Researcher: The surface this nanobody covers on RelE, an addiction module toxin from Eubacteriales, is mostly helical, with a short stretch of strand alongside.

The target sequence is: MADYELKLLAPAWAELEAIADRHLNLVGPDSAQKITEKLLDSLENLKRNPLLGIECTDKIIALDRYRKLICGNYLCFYRIIENTVYVYHIVDGRTDYPKIFEDT

The starting nanobody is: EVQLLESGGGLVQPGGSLRLSCAASGFVFRIYDMSWVRQAPGKGPEWVSGIKALDGKTYYADSVKGRFTISRDNSKNTLYLQMNSLRAEDTAVYYCARNKGSSGPGDSDYRGQGTLVTVSS

Folding the sequences together gives this model.
């Protein structure tokens, strides 16, 4: 079996919660369900296809060998370490998201 | 607001079965790890079982392993506990609990009002 493990780190989980809560409060339960299913299904695909995301070329992000998976307006940043896909951030691609990587 | 509503409790004979349900609302059920916790009369709470949101992996206390099965239906925002081969020591109020983040089985932030399971002749 060639499947990788998939782990959402604490920042990514918090960001997923915030995205879900925003869709729930601003649009409704159906929107929140749809976006969370879409994001999680996209991340689940990384277990069998860990190279689906694009290698990051942003100067700060590229130094740590992140890959990004594009899911609608959202970006999932992850790294592959041994047999595990670690999801570090889930962000709105329309925001100043590179700023969150400055602390690394 | 977060709501967790347990049902399915009742009186059952030793060796019998029950299926508990927990209807979740007010939050996005799909992204939260969930658990069952029970509290017997005069005792502290005891973690029973947990299920991960991400991959659906299940965990059980040794006291229930092999007899209880936790499951979730994300399309119905519902958590289940199938309880088989029930014993008198399973008598307790059973609570559905939402786990905080990727924390382990004992780190919950909300629980319901509970449903009473009585195992008695």
């Amino acid at each position: 079996m060639a499947d990788y493990e998939l782990k959402l780190l604490a920042p990514a989980w918090a960001e997923l919660e915030a995205i879900a809560d925003r869709h729930l409060n601003l649009v409704g339960p159906d929107s929140a369900q749809k976006i969370t299913e879409k994001l999680l299904d996209s991340l689940e695909n990384l277990k069998r296809n860990p190279l689906l995301g694009i290698e990051c070329t942003d100067k700060i992000i590229a130094l740590d060998r992140y890959r990004k998976l594009i899911c609608g307006n959202y970006l999932c940043f992850y790294r592959i370490i041994e047999n595990t896909v670690y999801v570090y951030h889930i962000v709105d691609g329309r925001t100043d998201y590179p700023k969150i990587f400055e602390d690394t | 607001e977060v709501q967790l509503l347990e049902s399915g409790g009742g009186l059952v004979q030793p060796g019998g079965s029950l299926r508990l349900s927990c209807a979740a609302s007010g939050f996005v059920f799909r992204i939260y790890d969930m658990s069952w916790v029970r509290q017997a009369p005069g005792k502290g709470p005891e973690w029973v079982s947990g299920i991960k949101a991400l991959d659906g992996k299940t965990y059980y206390a040794d006291s229930v392993k092999g007899r209880f099965t936790i499951s979730r239906d994300n399309s119905k925002n519902t958590l289940y506990l199938q309880m088989n081969s029930l014993r008198a020591e399973d008598t307790a109020v059973y609570y559905c609990a939402r786990n905080k983040g990727s924390s382990g089985p004992g780190d919950s932030d909300y629980r319901g009002q509970g449903t009473l399971v009585t195992v008695s002749s």

Numbering each chain sequentially, without an antibody scheme, how do they meet?

Modeller: All structures and outcomes here are computed predictions, untested by experiment. In the binder's CDR1 loop, V28 rests against target A20 and T36, and R30 against L40. Binder I31 sits among target L16, E17 and T36, with a backbone hydrogen bond to W13, while binder Y32 lies against W13 and E17 and hydrogen-bonds to the latter. From CDR2, L54 reaches the target's strand at L6 and L8.

Researcher: What happens with R30H, G101N and S102G in the binder?

Modeller: Predicted affinity is higher, and this becomes the best design so far. H30 trades the arginine's contact with target L40 for packing against T36 and E37 and a hydrogen bond to T36. In CDR3, where glycine only grazed target W13, N101 lies against that ring and hydrogen-bonds to E17. Position 102 still just brushes W13. The new polar contacts plausibly help, but no substitution can be credited alone.

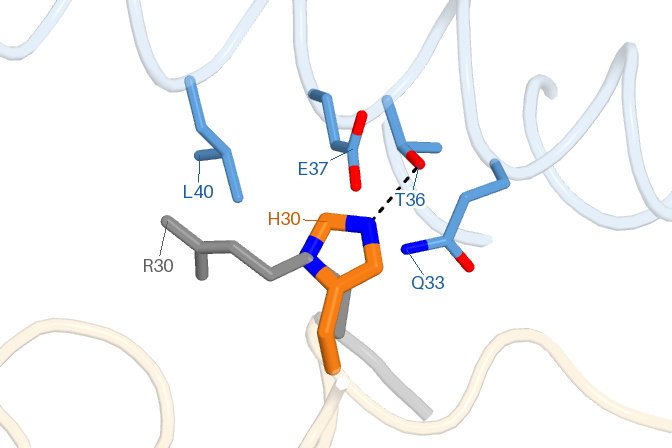
R30H is shown with the old side chain gray, the new one orange, and target Q33, T36, E37 and L40 blue. These views use one predicted model apiece and draw its polar contacts as dashes; the description keeps to bonds found in a majority of the models.

Researcher: Building on that, what does L54V do?

Modeller: Computed binding drops sharply. Binder L54 now touches target L6, L8 and W13, and with valine there is no reliable bound arrangement. Valine is also hydrophobic but is shorter, so it may fail to reach this nonpolar patch. Leucine stays.

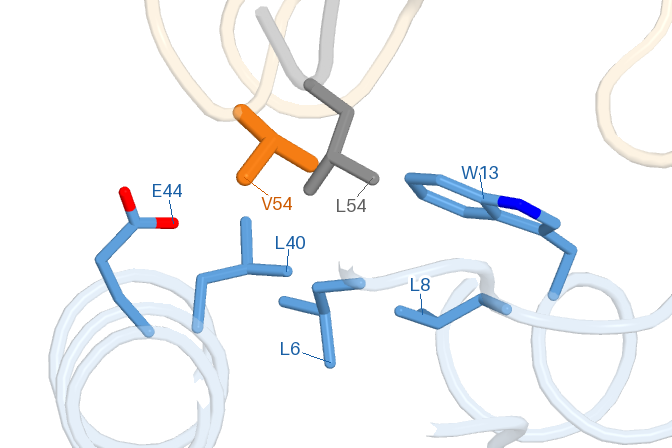
L54V is shown with target L6, L8, W13, L40 and E44.

Researcher: And V28I, I31V and L54Y together?

Modeller: Predicted binding is far weaker, so none is kept. The original side chains cover target A20, T36, L16, E17 and the patch around L8. This candidate cannot be placed with confidence, leaving its contacts unknown. All three replacements retain hydrophobic character, which suggests that shape matters too.

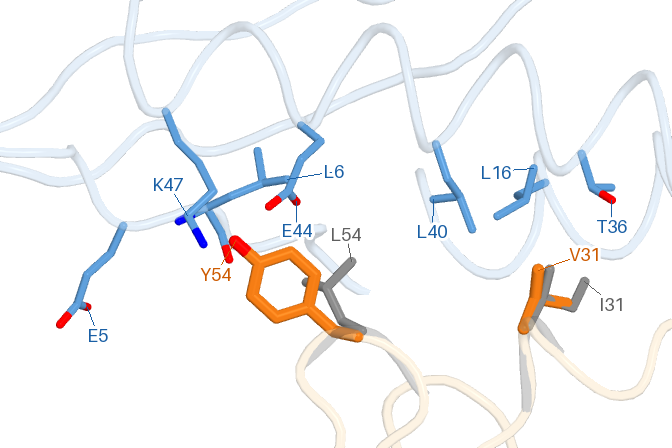
I31V and L54Y are laid onto the earlier design's pose, near target L6, L16, T36 and L40.

Researcher: How about P105R in CDR3?

Modeller: Computed binding goes up, and R105 joins the best design so far. Neither proline nor arginine holds a steady contact with the target, so the contacts do not explain the gain. A change in loop flexibility or charge is a possibility.

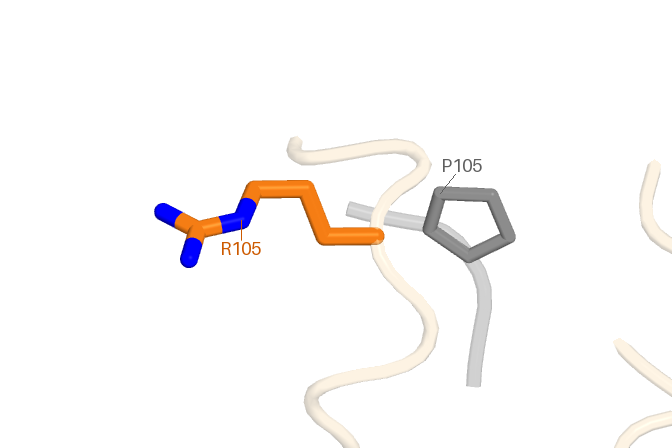
P105R is shown, with no target residue close enough to draw.

Researcher: What comes of V28M with N101F?

Modeller: Predicted affinity is much lower, and both are dropped. Binder V28 sits against target A20 and T36, while N101 by now only skims W13 and E17. The larger replacements might crowd the helices, but no dependable complex emerges to show it.

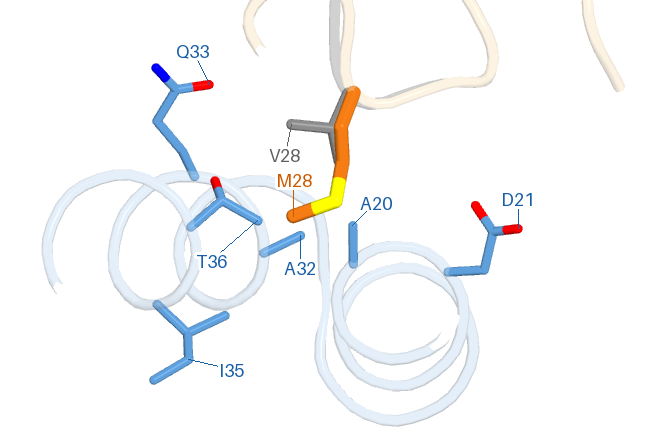
V28M is laid onto the earlier design's pose, among target A20, A32, I35 and T36.

Researcher: What about I31L and L54G?

Modeller: Computed binding falls steeply, and the candidate is set aside. Its position on the target is uncertain. Leucine changes the branching of the side chain that fits against target L16, E17 and T36, and glycine removes the one that meets L6, L8 and W13. Either could be responsible.

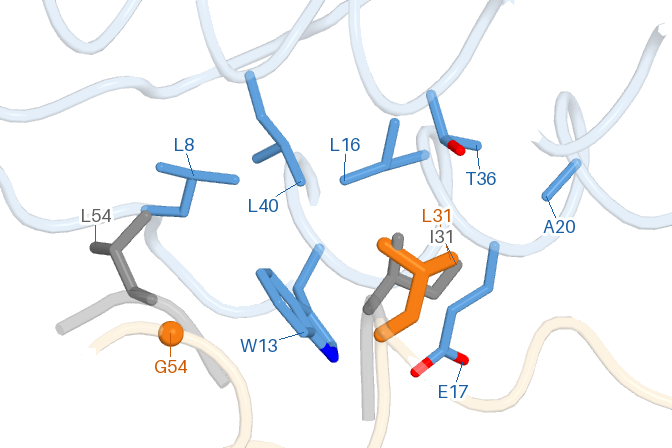
I31L and L54G appear with target L8, W13, L16, E17 and T36.

Researcher: How does a candidate with F27R, Y32P and L54N fare?

Modeller: Its predicted binding is much weaker, so it is discarded. Beforehand, binder F27 grazes target L24, Y32 leans on E17, and L54 covers the nonpolar patch; afterwards, there is no trustworthy placement. Proline could distort CDR1, and polar asparagine seems a poor match for that patch, though these effects cannot be separated.

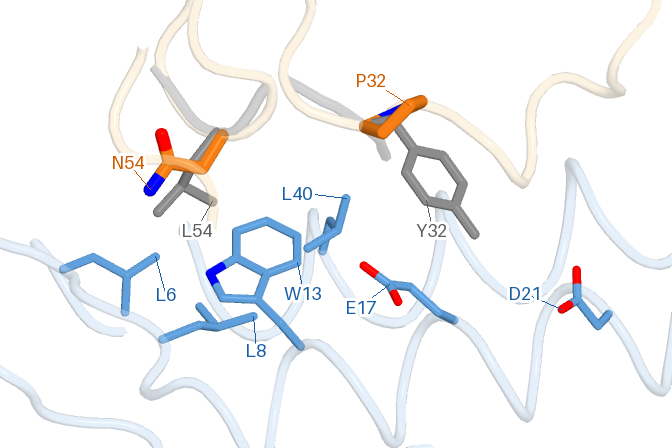
L54N and Y32P are laid onto the earlier design's pose, beside target L6, L8, W13 and E17.

Researcher: And H30L with G102D?

Modeller: Predicted affinity is far lower, and neither carries forward. L30 still lies against target T36 and E37 and adds Q33, but its side chain cannot hydrogen-bond to T36. D102 brushes target A10, where glycine brushed W13 and E17. The lost bond may matter, as may placing an acid in a loop near E17.

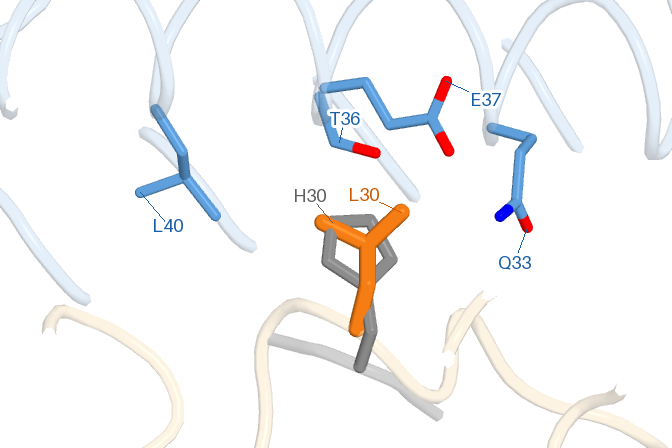
H30L is shown beside target Q33, T36, E37 and L40.

Researcher: What does L54V do now that R105 is present?

Modeller: Computed binding again goes down a long way, so L54 remains. Leucine's fit against target L6, L8 and W13 gives way to an unresolved complex. The same result in both backgrounds supports the idea that this position needs leucine's reach or shape.

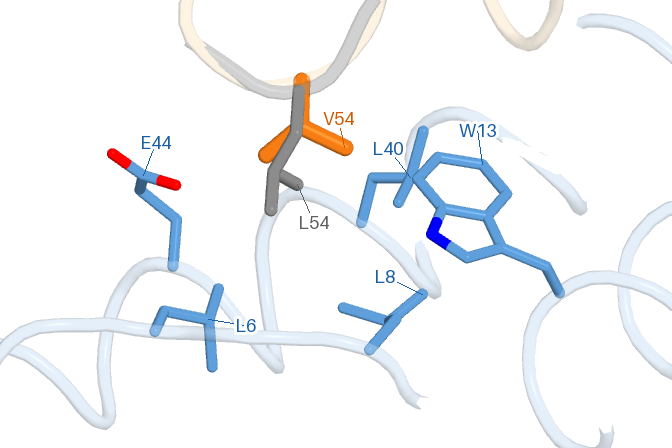
L54V appears among target L6, L8, W13, L40 and E44.

Researcher: What about K57N in CDR2?

Modeller: Predicted affinity is essentially unchanged, and the best design so far keeps K57. Neither lysine nor asparagine engages the target consistently, which fits a position outside the interface whose charge matters little.

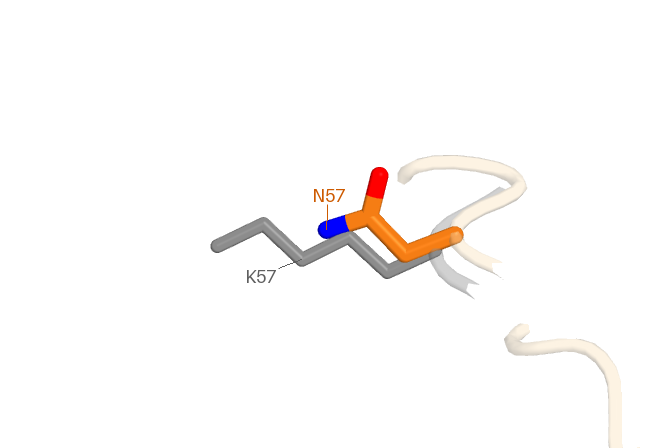
K57N is shown, with no target residue within drawing range.

Researcher: How do H30R, K52E and G102N do together?

Modeller: Predicted binding is far weaker, and the candidate is not retained. R30 touches target E37 and L40 but loses the hydrogen bond to T36. N102 settles against target W13, and position 52 has no lasting contact before or after. Binder D55 also gains a salt bridge to target K47 while approaching the like-charged E44. That repulsion and the lost bond might outweigh the gains.

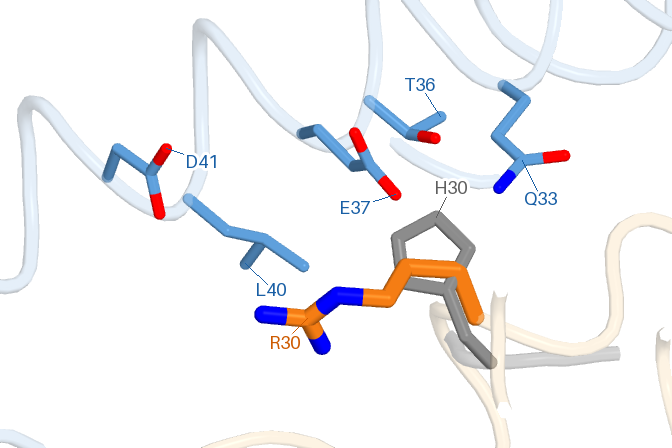
H30R is shown with target T36, E37, L40 and D41.

Researcher: And Y32T with N101S?

Modeller: Computed binding goes down markedly, so Y32 and N101 stay. The tyrosine rests on target E17, and the asparagine lightly touches W13 and E17. Smaller side chains may leave that part of the helix uncovered, although the candidate's placement is too uncertain to tell.

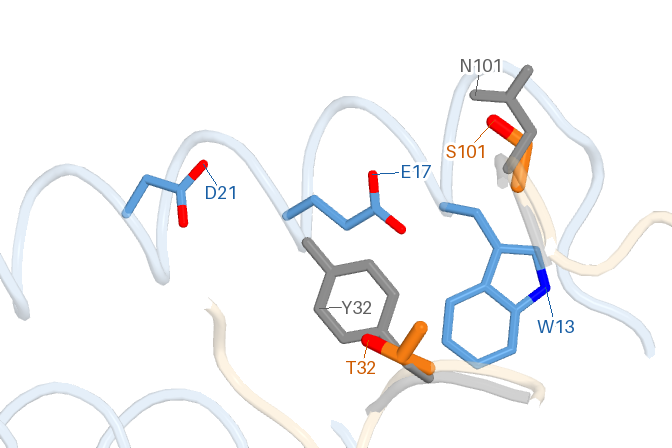
N101S and Y32T appear with target W13, E17 and D21.

Researcher: What follows from H30T, Y32K and N101V?

Modeller: Much lower predicted affinity, and all three are left behind. They replace the binder's hydrogen-bond partner for target T36 and residues facing E17 and W13, and no convincing complex results. Lysine could in principle pair with E17, but any such benefit fails to rescue this combination.

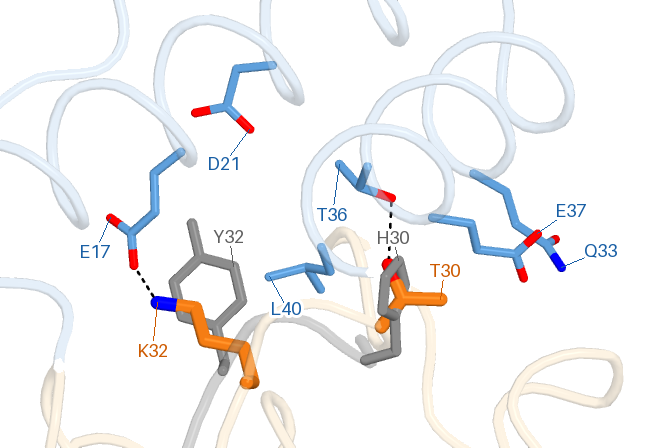
H30T and Y32K are shown near target E17, D21, T36 and E37.

Researcher: What does I31R do by itself?

Modeller: It makes predicted binding far weaker, so isoleucine is kept. I31 nestles against target L16, E17 and T36, whereas the arginine candidate has no reliable position. Even with acidic E17 nearby, a long charged side chain probably suits this spot less than a compact hydrophobic one.

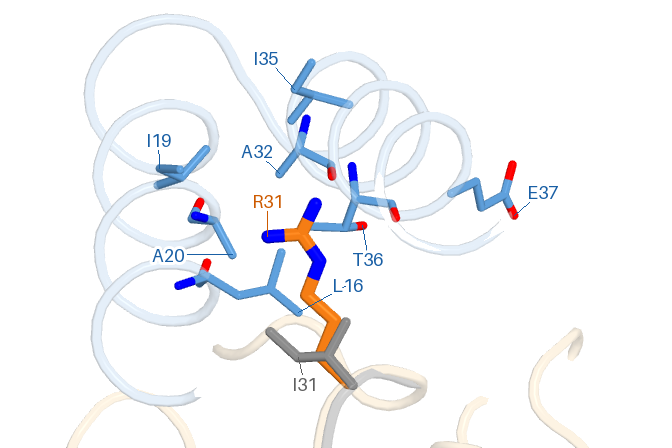
I31R is laid onto the earlier design's pose, among target L16, I19, A20, I35 and T36.

Researcher: How about L54I and G102P?

Modeller: Computed binding falls a long way, and neither is adopted. L54's contacts with target L6, L8 and W13 and G102's light touch on W13 and E17 give way to an uncertain arrangement. Isoleucine branches closer to the backbone than leucine, and proline restricts a loop that glycine leaves flexible. Either might spoil the fit.

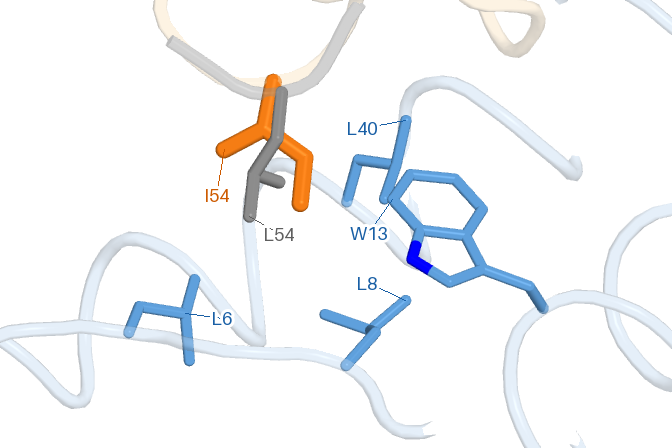
L54I is laid onto the earlier design's pose, beside target L6, L8, W13 and L40.

Researcher: And D33A with K52E?

Modeller: Predicted binding is stronger, making this the best design so far. Neither position 33 in CDR1 nor 52 in CDR2 steadily touches the target, before or after. Elsewhere, binder L54 gains contact with target L40, while N101 rests against A10 and forms a backbone hydrogen bond with W13. The substitutions may let the loops settle differently by rearranging charge within the binder. K52E also appears in an earlier candidate with far weaker predicted binding, so the credit goes to the pair.

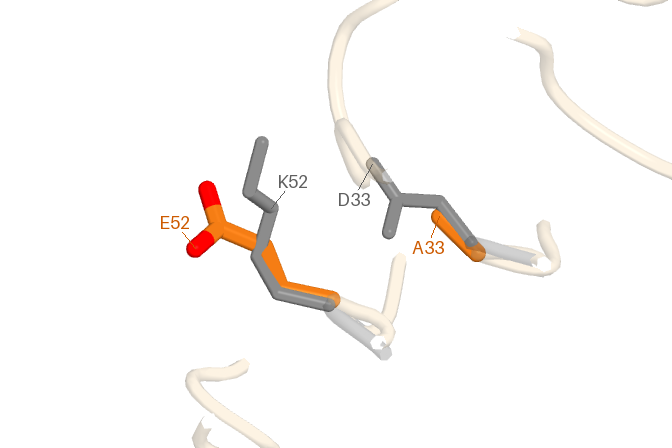
D33A and K52E are shown, with no target residue near enough to include.

Researcher: From there, what do F27R, H30P and L54F do?

Modeller: Predicted affinity is much lower, and they are dropped. In the best design so far, F27 skims target L24, H30 bonds to T36, and L54 lies against W13 and L40. Proline cannot supply histidine's hydrogen bond, and phenylalanine may be too bulky, but without a dependable complex the cause stays open.

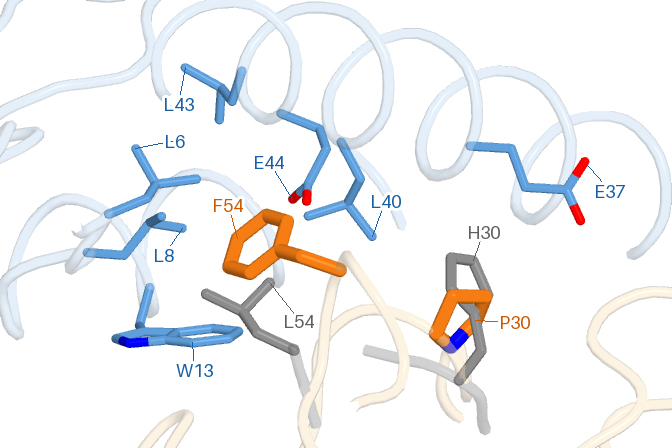
L54F and H30P appear with target L6, L8, W13, E37 and L40.

Researcher: What about I31T, Y32H and N101V?

Modeller: Computed binding goes down heavily, so the best design so far stands. The original residues span target A10, W13, L16, E17 and T36, and their replacements yield no clear placement. Threonine adds polarity beside L16, histidine shrinks the ring against E17, and valine removes an amide beside W13. Any of these could contribute.

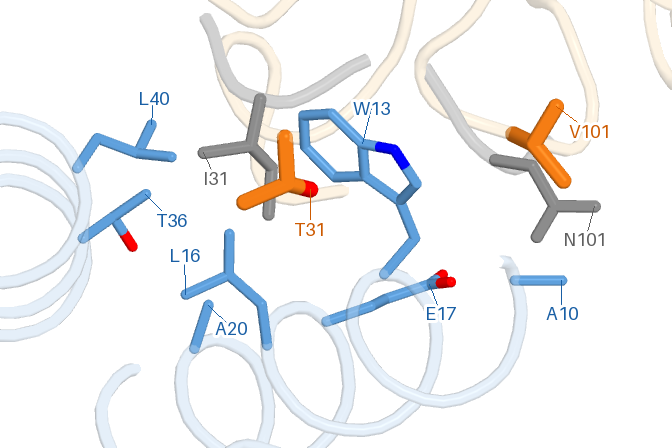
I31T and N101V are shown with target A10, W13, L16, E17 and T36.

Researcher: And H30N alone?

Modeller: Predicted binding is far weaker, and histidine stays. N30 keeps the hydrogen bond to target T36 but loses the packing against T36 and E37. Binder N101 also loses its contact with A10 and its backbone bond with W13, although Y32 gains a hydrogen bond to target E17 and L54 regains L6. The bond to T36 appears insufficient by itself, and histidine's ring may help seat the whole binder.

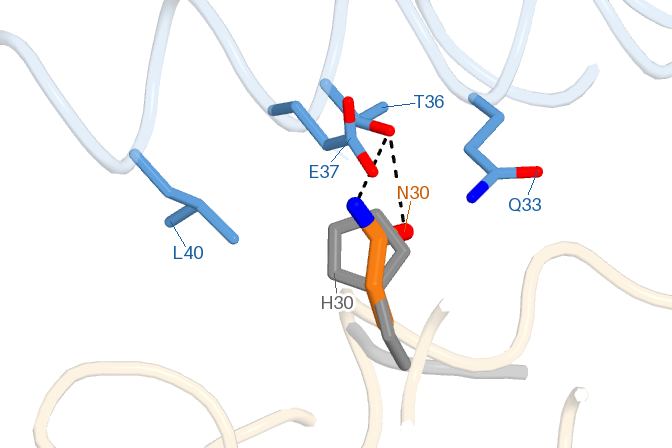
H30N is shown beside target Q33, T36, E37 and L40.

Researcher: Which design is best overall?

Modeller: The one carrying R30H, D33A, K52E, G101N, S102G and P105R. Its predicted affinity is far higher than the starting nanobody's, and its interface is modelled with confidence.

Its sequence is: EVQLLESGGGLVQPGGSLRLSCAASGFVFHIYAMSWVRQAPGKGPEWVSGIEALDGKTYYADSVKGRFTISRDNSKNTLYLQMNSLRAEDTAVYYCARNKNGSGRGDSDYRGQGTLVTVSS

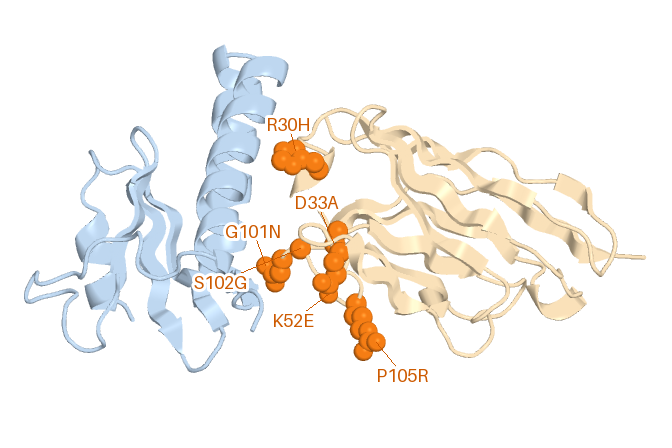
The whole final complex is shown with the target pale blue, the binder pale orange, and side chains that differ from the start as orange spheres.

Researcher: So what does this target want from a binder?

Modeller: The predictions favor closely fitting hydrophobic side chains supported by hydrogen bonds. The clearest evidence comes from single substitutions at binder positions 30, 31 and 54. Position 30 favors histidine, which both bonds to target T36 and packs against T36 and E37. Position 31 favors isoleucine against L16, E17 and T36, and position 54 favors leucine against W13 and L40. Every candidate that replaces I31 or L54 has much weaker predicted binding.

Around them, binder V28 covers target A20, A32 and T36, the ring of Y32 rests on E17, small A53 meets W13, and N101 lies against A10 and W13 with a backbone hydrogen bond. These preferences are less certain, because positions 28, 32 and 101 change only alongside others and A53 is never varied. Away from direct contact, the predictions favor R105 and the pairing of A33 with E52.

They argue against a long charged side chain at 31, a shortened one at 54, and one at 30 that keeps the hydrogen bond but gives up the packing.